Biochemist: The target is a polymerase beta nucleotidyltransferase domain-containing protein from Heliobacterium, possibly just one domain of it, and the binder is a nanobody.

Target: MDFYEIKEKSEPILKKYGIVRAYMFGSFARGEQKETSDVDLLIEYGGSKEKLSLFSFVELKEKLEESLQRKVDLTTEMGLTERIRNNVLRDRKLIFDLHEAFTHGNDQ

Starting design: QVQLQESGGGLVQPGGSLRLSCIASGRTSSIALMGWFRQVPGKERTFVSGILWTGGATYYVNSVKGRFTISRDRAKNTVYLQMNSLKPEDTAVYYCAAMLIEDTNRYWGQGTQVTVSS

Backbone model:
């Protein structure tokens, strides 16, 4: 399983839960993954009136794990510490950005 | 496949208001985002406003912030654009657009003319 397979499988699930932007980081983003490696995702929720509830967060994680057939670690912007932040920003790969896709995406 | 139908365009004086509506039909359960673009003859369509279908976050081009408000009614599969304090430079054909969860294409309505003139 590589980045493109993870992106293809995770993107529709993330969008359905109101995620507006997502990155992969960690070993999969660096190409250093092993058979037992977890998938690390940094997610941004876009609900201006609603927060992603604890139930929805757990459900999203479970649906991603079912689709990817491995453990998934979901991290939010608020969950980044200073130490982890530098590593994440260096290694991350964009899965999708809904605003950018909508405003500047390809038609036809 | 999703089909989009706009309504609510027309002629209005500077400073006036209009409310655009766009009804989606077809695979509406797959909608991720809807919004509005506008086009002046001889130029490309440009982004005006968008709203995320599930989470409800909104986006605006700078020139309409504070004057235009996007909203949606998920039960009616409809997106609205409330346009206040209209200016002659807002004159354009306004297009409804949608993006579905499962593809990367944007779907378009037929457009509705908005004309702001004294």
């Amino acid at each position: 399983m590589d980045f493109y397979e993870i992106k293809e499988k995770s993107e529709p699930i993330l969008k359905k839960y109101g995620i507006v932007r997502a990155y992969m980081f960690g070993s999969f983003a660096r190409g250093e993954q092993k058979e037992t490696s977890d998938v690390d995702l940094l997610i941004e929720y876009g609900g201006s009136k609603e927060k992603l509830s604890l139930f929805s967060f757990v459900e999203l994680k479970e649906k991603l794990e079912e689709s990817l057939q491995r453990k998934v670690d979901l991290t939010t912007e608020m969950g980044l510490t200073e130490r982890i932040r530098n590593n994440v920003l260096r290694d991350r790969k964009l899965i999708f950005d809904l605003h950018e896709a909508f405003t500047h995406g390809n038609d036809q | 496949q999703v089909q989009l139908q706009e309504s609510g365009g027309g002629l209005v004086q500077p400073g006036g208001s209009l409310r655009l509506s766009c009804i989606a039909s077809g695979r509406t359960s797959s909608i991720a985002l809807m919004g509005w673009f506008r086009q002046v003859p001889g130029k490309e369509r440009t982004f005006v406003s968008g709203i995320l279908w599930t989470g409800g976050a909104t986006y605006y081009v700078n020139s309409v912030k504070g004057r235009f408000t996007i909203s949606r009614d998920r039960a009616k599969n409809t997106v609205y654009l409330q346009m206040n304090s209209l200016k002659p430079e807002d004159t354009a054909v306004y297009y409804c657009a949608a993006m579905l969860i499962e593809d990367t294409n944007r779907y378009w309505g037929q457009g509705t003319q908005v004309t702001v003139s004294s």

Numbering runs sequentially along each chain, not by an antibody scheme. How does the starting design sit?

Structural biologist: The structures and binding effects here are all computed, not measured. Binder Leu33, Phe37, Phe47, Ala97, Met99 and Arg106 gather around Phe102 on a target helix. CDR2 makes backbone hydrogen bonds with the target loop carrying Gly46 and Ser48, while Ile101 in CDR3 lies against target Pro12, Lys15 and Lys16 on another helix.

Biochemist: Each trial starts from the running best. What does p.Gly55Ser in CDR2 do?

Structural biologist: Predicted binding is reduced. The glycine's backbone hydrogen bond with target Ser48 disappears, and serine only grazes target Glu44. Glycine may allow a backbone shape that serine adopts less easily.

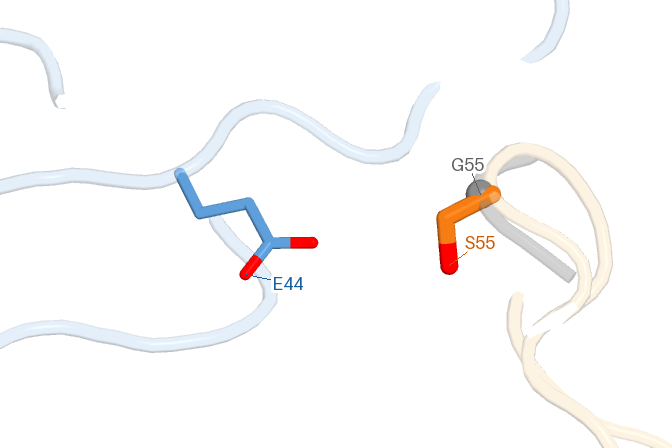
The p.Gly55Ser mutation near target Glu44, with the old binder laid onto the new pose, the old residue gray, the new one orange and target residues blue. In every panel, a dashed line is a polar contact in that particular model; the discussion ignores those that don't recur across predictions.

Biochemist: What about p.Ile101Thr in CDR3?

Structural biologist: It improves predicted binding and gives a new running best. Threonine lets go of target Pro12 but stays against Lys15 and Lys16, and binder Met99 gains contact with target Leu98. A smaller, polar side chain plausibly suits those charged lysines better than isoleucine does.

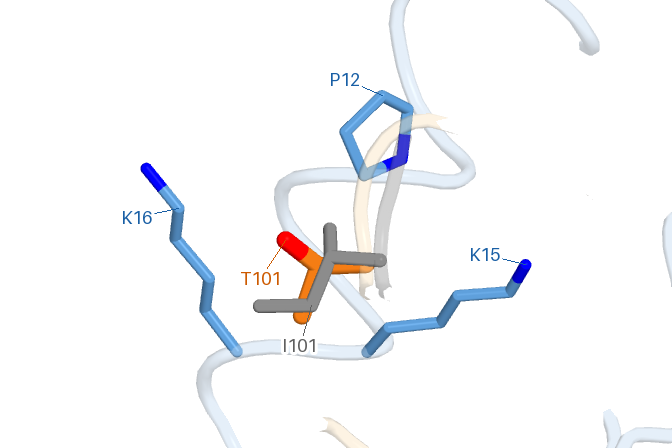
The p.Ile101Thr mutation beside target Pro12, Lys15 and Lys16.

Biochemist: And p.Thr101Lys at the same position?

Structural biologist: Predicted binding is greatly reduced. Threonine rests against target Lys15 and Lys16, so a lysine here could be repelled, but the mutant has no reliable pose to check that against.

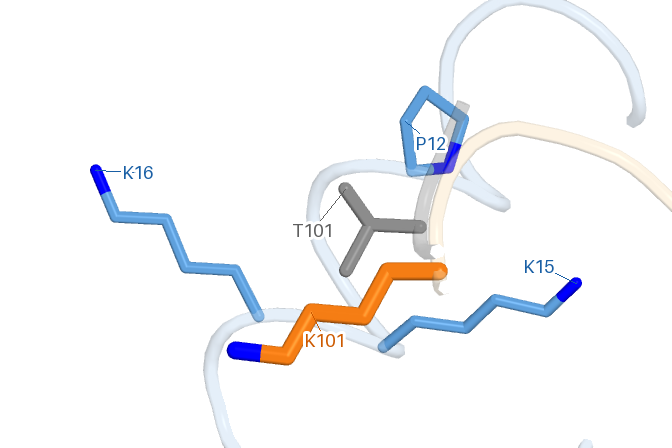
The p.Thr101Lys mutation with target Pro12, Lys15 and Lys16.

Biochemist: How do p.Ala98Trp and p.Thr101Glu fare together in CDR3?

Structural biologist: They sharply reduce predicted binding, and the placement is uncertain. Glutamate might seem a match for the target lysines beside binder Thr101, while tryptophan adds considerable bulk where alanine only skims target Phe102. Either mutation, or both, could be responsible.

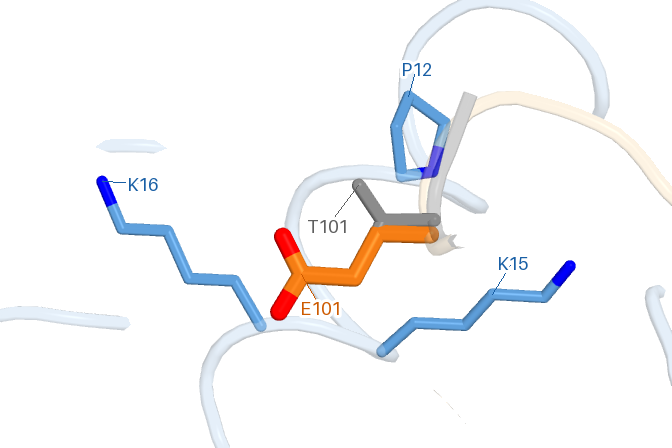
The p.Thr101Glu mutation with target Pro12, Lys15 and Lys16.

Biochemist: What happens with p.Asp103Gly, further along CDR3?

Structural biologist: Predicted binding is essentially unchanged, so aspartate stays. Both residues merely brush target Lys15, which suggests that the negative charge contributes little here.

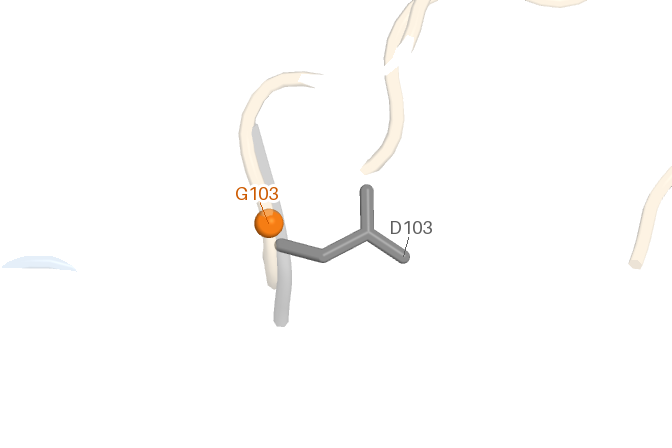
A close-up of p.Asp103Gly, with no target residue near enough to draw.

Biochemist: And p.Ala97Met, at the start of CDR3?

Structural biologist: This reduces predicted binding. Methionine keeps alanine's contact with target Phe102 and also reaches target Ala101. Its neighbours gain some contacts, but binder Met99 loses target Leu98 and Phe102, and binder Phe47 loses target Thr103. The longer side chain seems to disturb the existing fit.

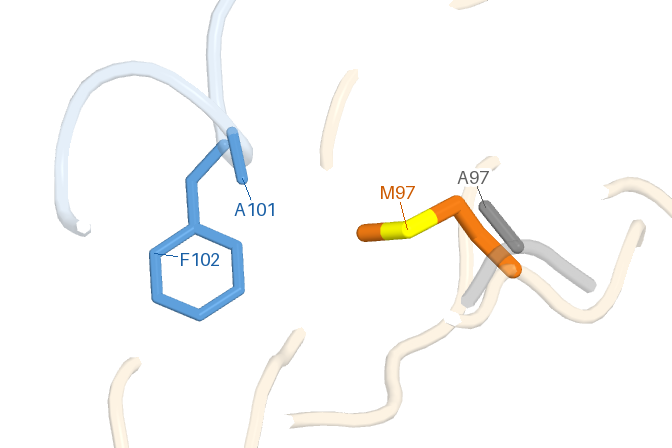
The p.Ala97Met mutation beside target Ala101 and Phe102.

Biochemist: What does p.Tyr59Gly in CDR2 do?

Structural biologist: Predicted binding is reduced. The tyrosine lies against target His99, whereas glycine makes no lasting contact. Binder Ala57 also loses its hydrogen bond and packing with target Gly46, and binder Thr101 parts from target Lys16, so the ring may help position the wider interface.

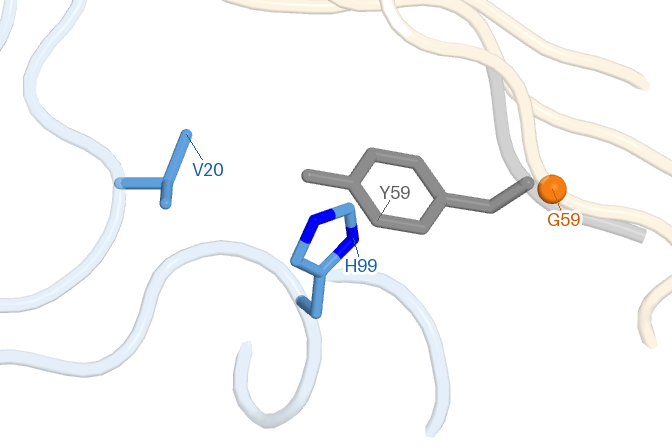
The p.Tyr59Gly mutation with target Val20 and His99.

Biochemist: Back in CDR3, what about p.Ala97Lys?

Structural biologist: The result is reduced predicted binding. Lysine touches target Phe102, as alanine does, and adds a hydrogen bond to its backbone. However, binder Arg106 trades its own bond there for one to target Ala101, and contacts with target Gly18 and Leu98 are lost. Together with the methionine result, this suggests little room for a long side chain.

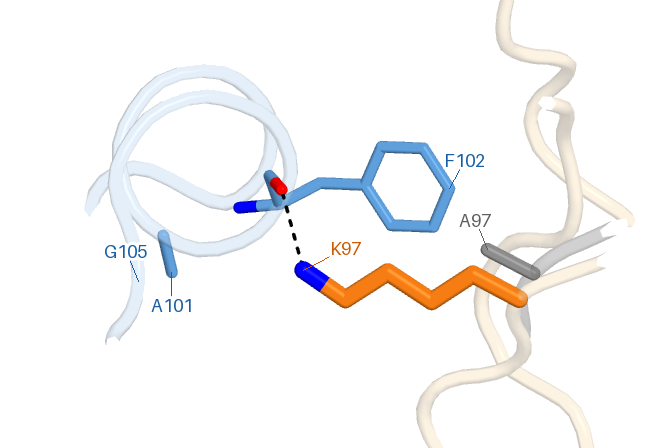
The p.Ala97Lys mutation with target Ala101, Phe102 and Gly105.

Biochemist: How does p.Leu33Ile in CDR1 fare?

Structural biologist: Predicted binding is improved, and Ile33 joins Thr101 in the running best. Both isomers contact target Leu98 and Phe102, but binder Ala32 and Leu52 now reach that leucine, while binder Met99 leaves it. Branching closer to the backbone may let the surrounding hydrophobic residues settle more snugly.

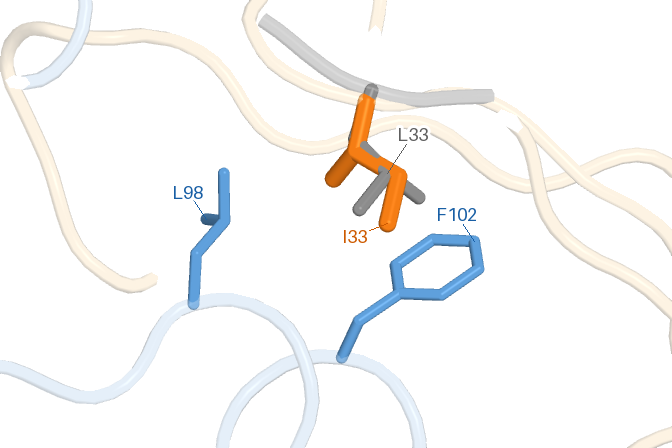
The p.Leu33Ile mutation beside target Leu98 and Phe102.

Biochemist: And p.Met99Gln in CDR3?

Structural biologist: There is a large reduction in predicted binding. Glutamine retains target Phe102 but lacks methionine's contact with target Ala101. Binder Ala32 and Thr54 also lose target Leu98 and Gly18, respectively. A polar amide is probably a poor substitute for methionine against this nonpolar patch.

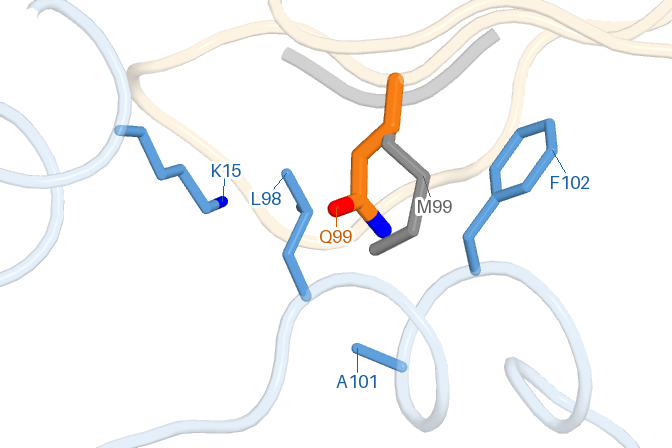
The p.Met99Gln mutation with target Lys15, Leu98, Ala101 and Phe102.

Biochemist: What comes of p.Glu102Gln in the same loop?

Structural biologist: It leaves predicted binding about the same and is not kept. Either side chain only grazes target Pro12. Binder Arg106 loses its hydrogen bond to the backbone of target Gly105, apparently at little cost.

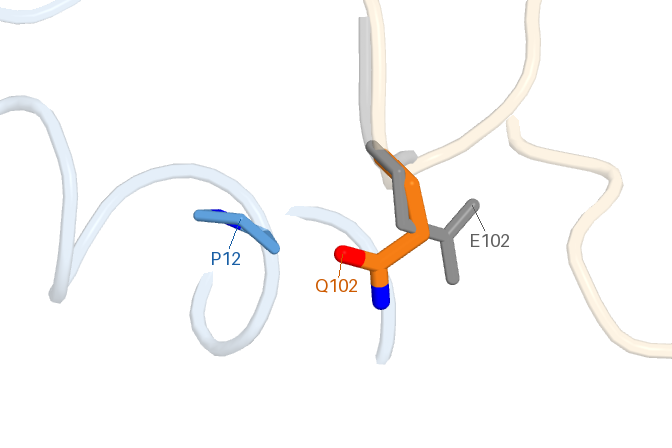
The p.Glu102Gln mutation near target Pro12.

Biochemist: What about p.Gly50Ala in CDR2?

Structural biologist: Predicted binding is effectively unchanged, so glycine stays. The added methyl turns a glancing contact with target Phe102 into real packing, but binder Ala32 loses target Leu98. The gain and loss may cancel.

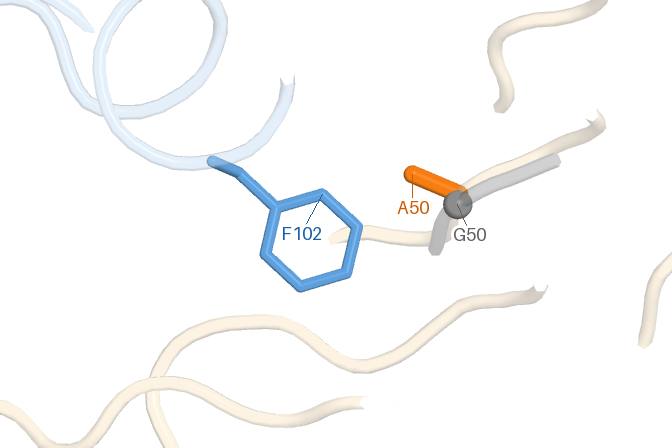
The p.Gly50Ala mutation beside target Phe102.

Biochemist: And p.Thr54Ile, also in CDR2?

Structural biologist: Predicted binding improves, making this the running best. Isoleucine gives up threonine's hydrogen bond to the backbone of target Lys16 but still covers target Gly18. Binder Met99 regains target Leu98, while binder Arg106 loses its bond to target Gly105. Nonpolar packing over the glycine may be worth more than a hydrogen bond that competes with water.

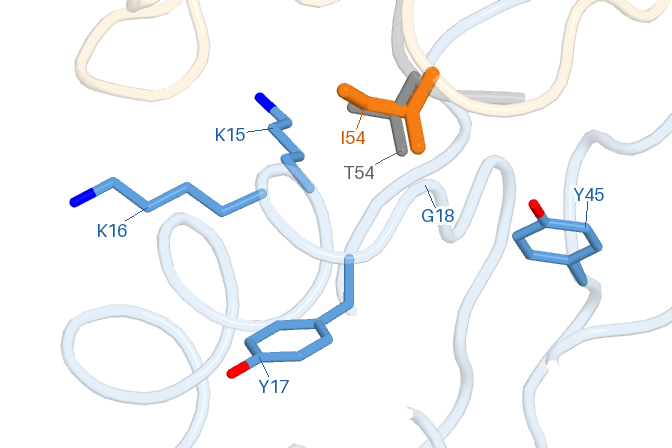
The p.Thr54Ile mutation with target Lys15, Lys16, Tyr17, Gly18 and Tyr45.

Biochemist: What does p.Ala57Lys in that loop do?

Structural biologist: It reduces predicted binding. Lysine forms a salt bridge with target Glu44 and keeps the backbone hydrogen bond with target Gly46, but alanine's packing against target Gly46 and Gly47 is gone. In this setting, the charge pair apparently fails to repay the lost fit.

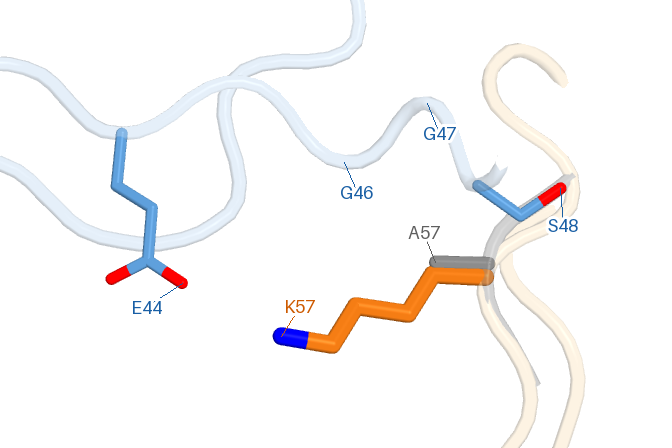
The p.Ala57Lys mutation with target Glu44, Gly46, Gly47 and Ser48.

Biochemist: How about p.Gly35Leu in CDR1 together with p.Thr101Val in CDR3?

Structural biologist: Predicted binding is much reduced, with no dependable pose. Leucine might crowd the spot where glycine just brushes target Phe102, and valine removes threonine's hydroxyl beside target Lys15 and Lys16. The trial cannot separate these effects.

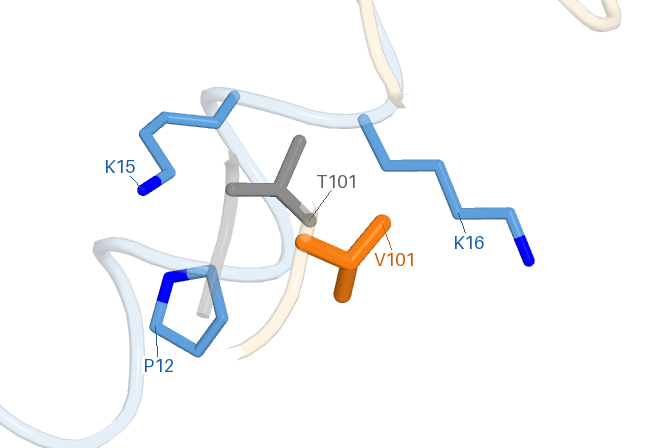
The p.Thr101Val mutation with target Pro12, Lys15 and Lys16.

Biochemist: And p.Met34Ile in CDR1?

Structural biologist: Predicted binding is reduced. Both residues have only marginal contact with target Phe102. Binder Met99 loses target Leu98, yet other contacts appear, including a salt bridge from binder Arg106 to target Asp107. The contacts do not clearly explain this result.

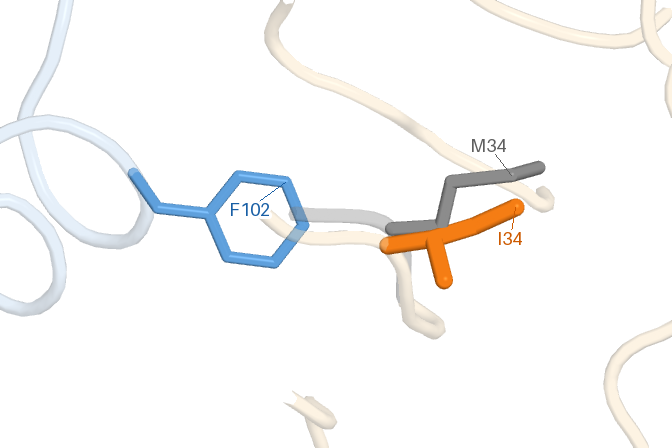
The p.Met34Ile mutation near target Phe102.

Biochemist: What happens with p.Met99Phe in CDR3?

Structural biologist: It greatly reduces predicted binding. The ring keeps methionine's contacts with target Leu98, Ala101 and Phe102 and adds target Lys15, to which CDR3 also gains hydrogen bonds. But CDR2 loses packing against target Gly18, and binder Gly55 and Ala57 lose their backbone bonds with target Ser48 and Gly46. Accommodating the rigid ring may pull CDR2 out of place.

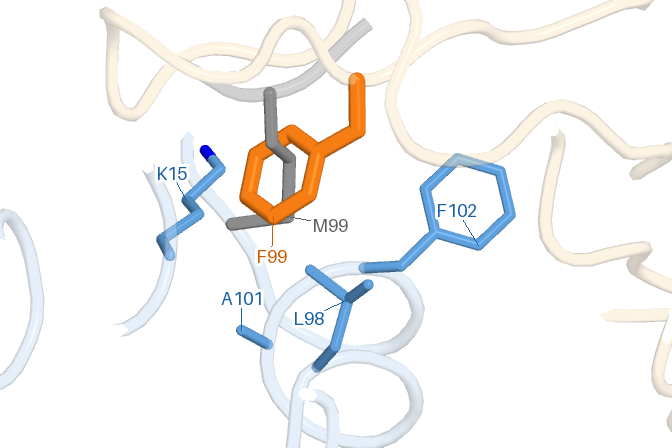
The p.Met99Phe mutation with target Lys15, Leu98, Ala101 and Phe102.

Biochemist: How do p.Leu52Val and p.Ala57Lys fare together in CDR2?

Structural biologist: Predicted binding is improved, and both enter the running best. Valine keeps leucine's contact with target Val20 but gives up target Gly46 and Leu98. Lysine bridges to target Glu44, this time retaining both the backbone bond and the packing with target Gly46. Binder Arg106 also gains a hydrogen bond to the backbone of target Thr103. Since lysine alone reduces predicted binding, the shorter valine may give it room, but valine is not tried alone and could supply the gain itself.

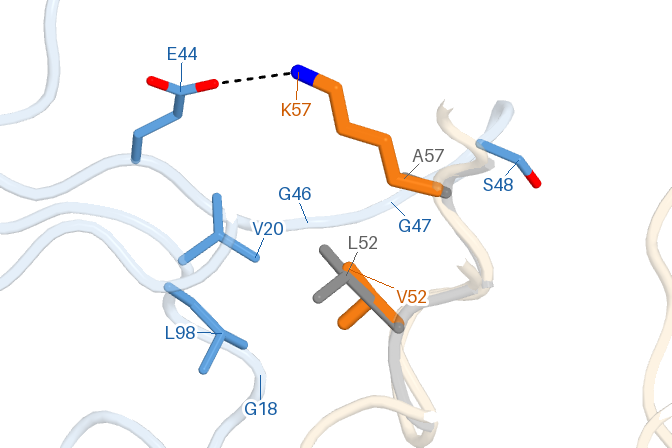
The p.Leu52Val and p.Ala57Lys mutations with target residues including Val20, Glu44, Gly46 and Leu98.

Biochemist: What about p.Ala32Arg in CDR1?

Structural biologist: Predicted binding falls steeply. Alanine sits against target Leu98, whereas arginine finds no stable partner and the pose shifts. Contacts with target Gly18 and Lys15 go, as does the backbone bond between binder Gly56 and target Gly46. A long, charged side chain probably fits poorly beside that leucine.

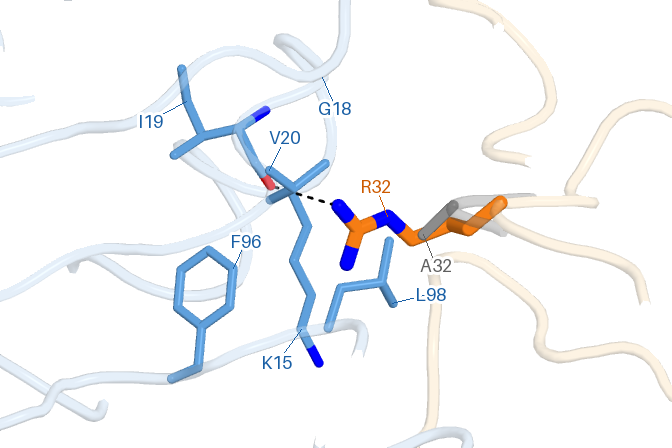
The p.Ala32Arg mutation with target residues including Lys15, Gly18, Val20 and Leu98.

Biochemist: Which design is best overall?

Structural biologist: The one carrying p.Leu33Ile, p.Leu52Val, p.Thr54Ile, p.Ala57Lys and p.Ile101Thr. Its predicted binding is greatly improved over the start, and its interface is modelled with confidence.

Final design: QVQLQESGGGLVQPGGSLRLSCIASGRTSSIAIMGWFRQVPGKERTFVSGIVWIGGKTYYVNSVKGRFTISRDRAKNTVYLQMNSLKPEDTAVYYCAAMLTEDTNRYWGQGTQVTVSS

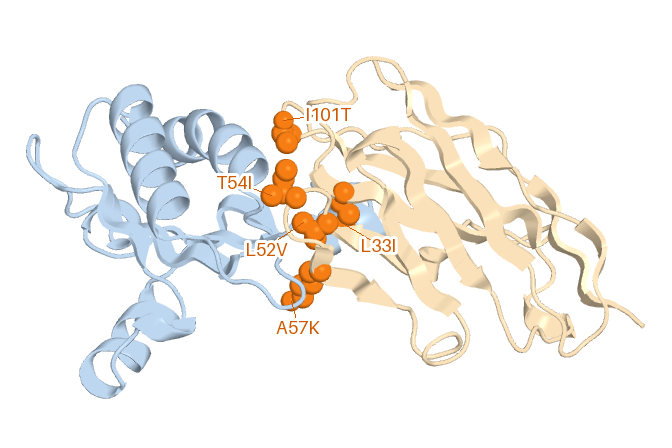
The whole final complex, with the target pale blue, the binder pale orange and side chains that differ from the start as orange spheres.

Biochemist: So what does this target want from a binder?

Structural biologist: The predictions favor a closely fitted hydrophobic surface around target Leu98 and Phe102, made by binder Ala32, Ile33, Phe37, Phe47, Ala97 and Met99. Binder positions 32 and 97 do best small, 33 prefers isoleucine to leucine, and 99 prefers flexible, nonpolar methionine. Alongside them, binder Tyr59 supplies a ring against target His99, and binder Arg106 bonds to the helix backbone, though that arginine and the framework phenylalanines are never varied.

In CDR2, they favor Gly55 and intact backbone hydrogen bonds to target Gly46 and Ser48, with nonpolar binder Ile54 over target Gly18. Binder Lys57, facing target Glu44, is favored only in the company of binder Val52. Beside target Lys15 and Lys16, small, neutral, polar threonine is the best residue tried at binder position 101.

They argue against long side chains at binder positions 32 and 97, glutamine or phenylalanine at 99, lysine at 101, isoleucine at 34, and removing the ring at 59. They also discourage adding a local contact at the expense of the surrounding packing or the backbone pairing of CDR2.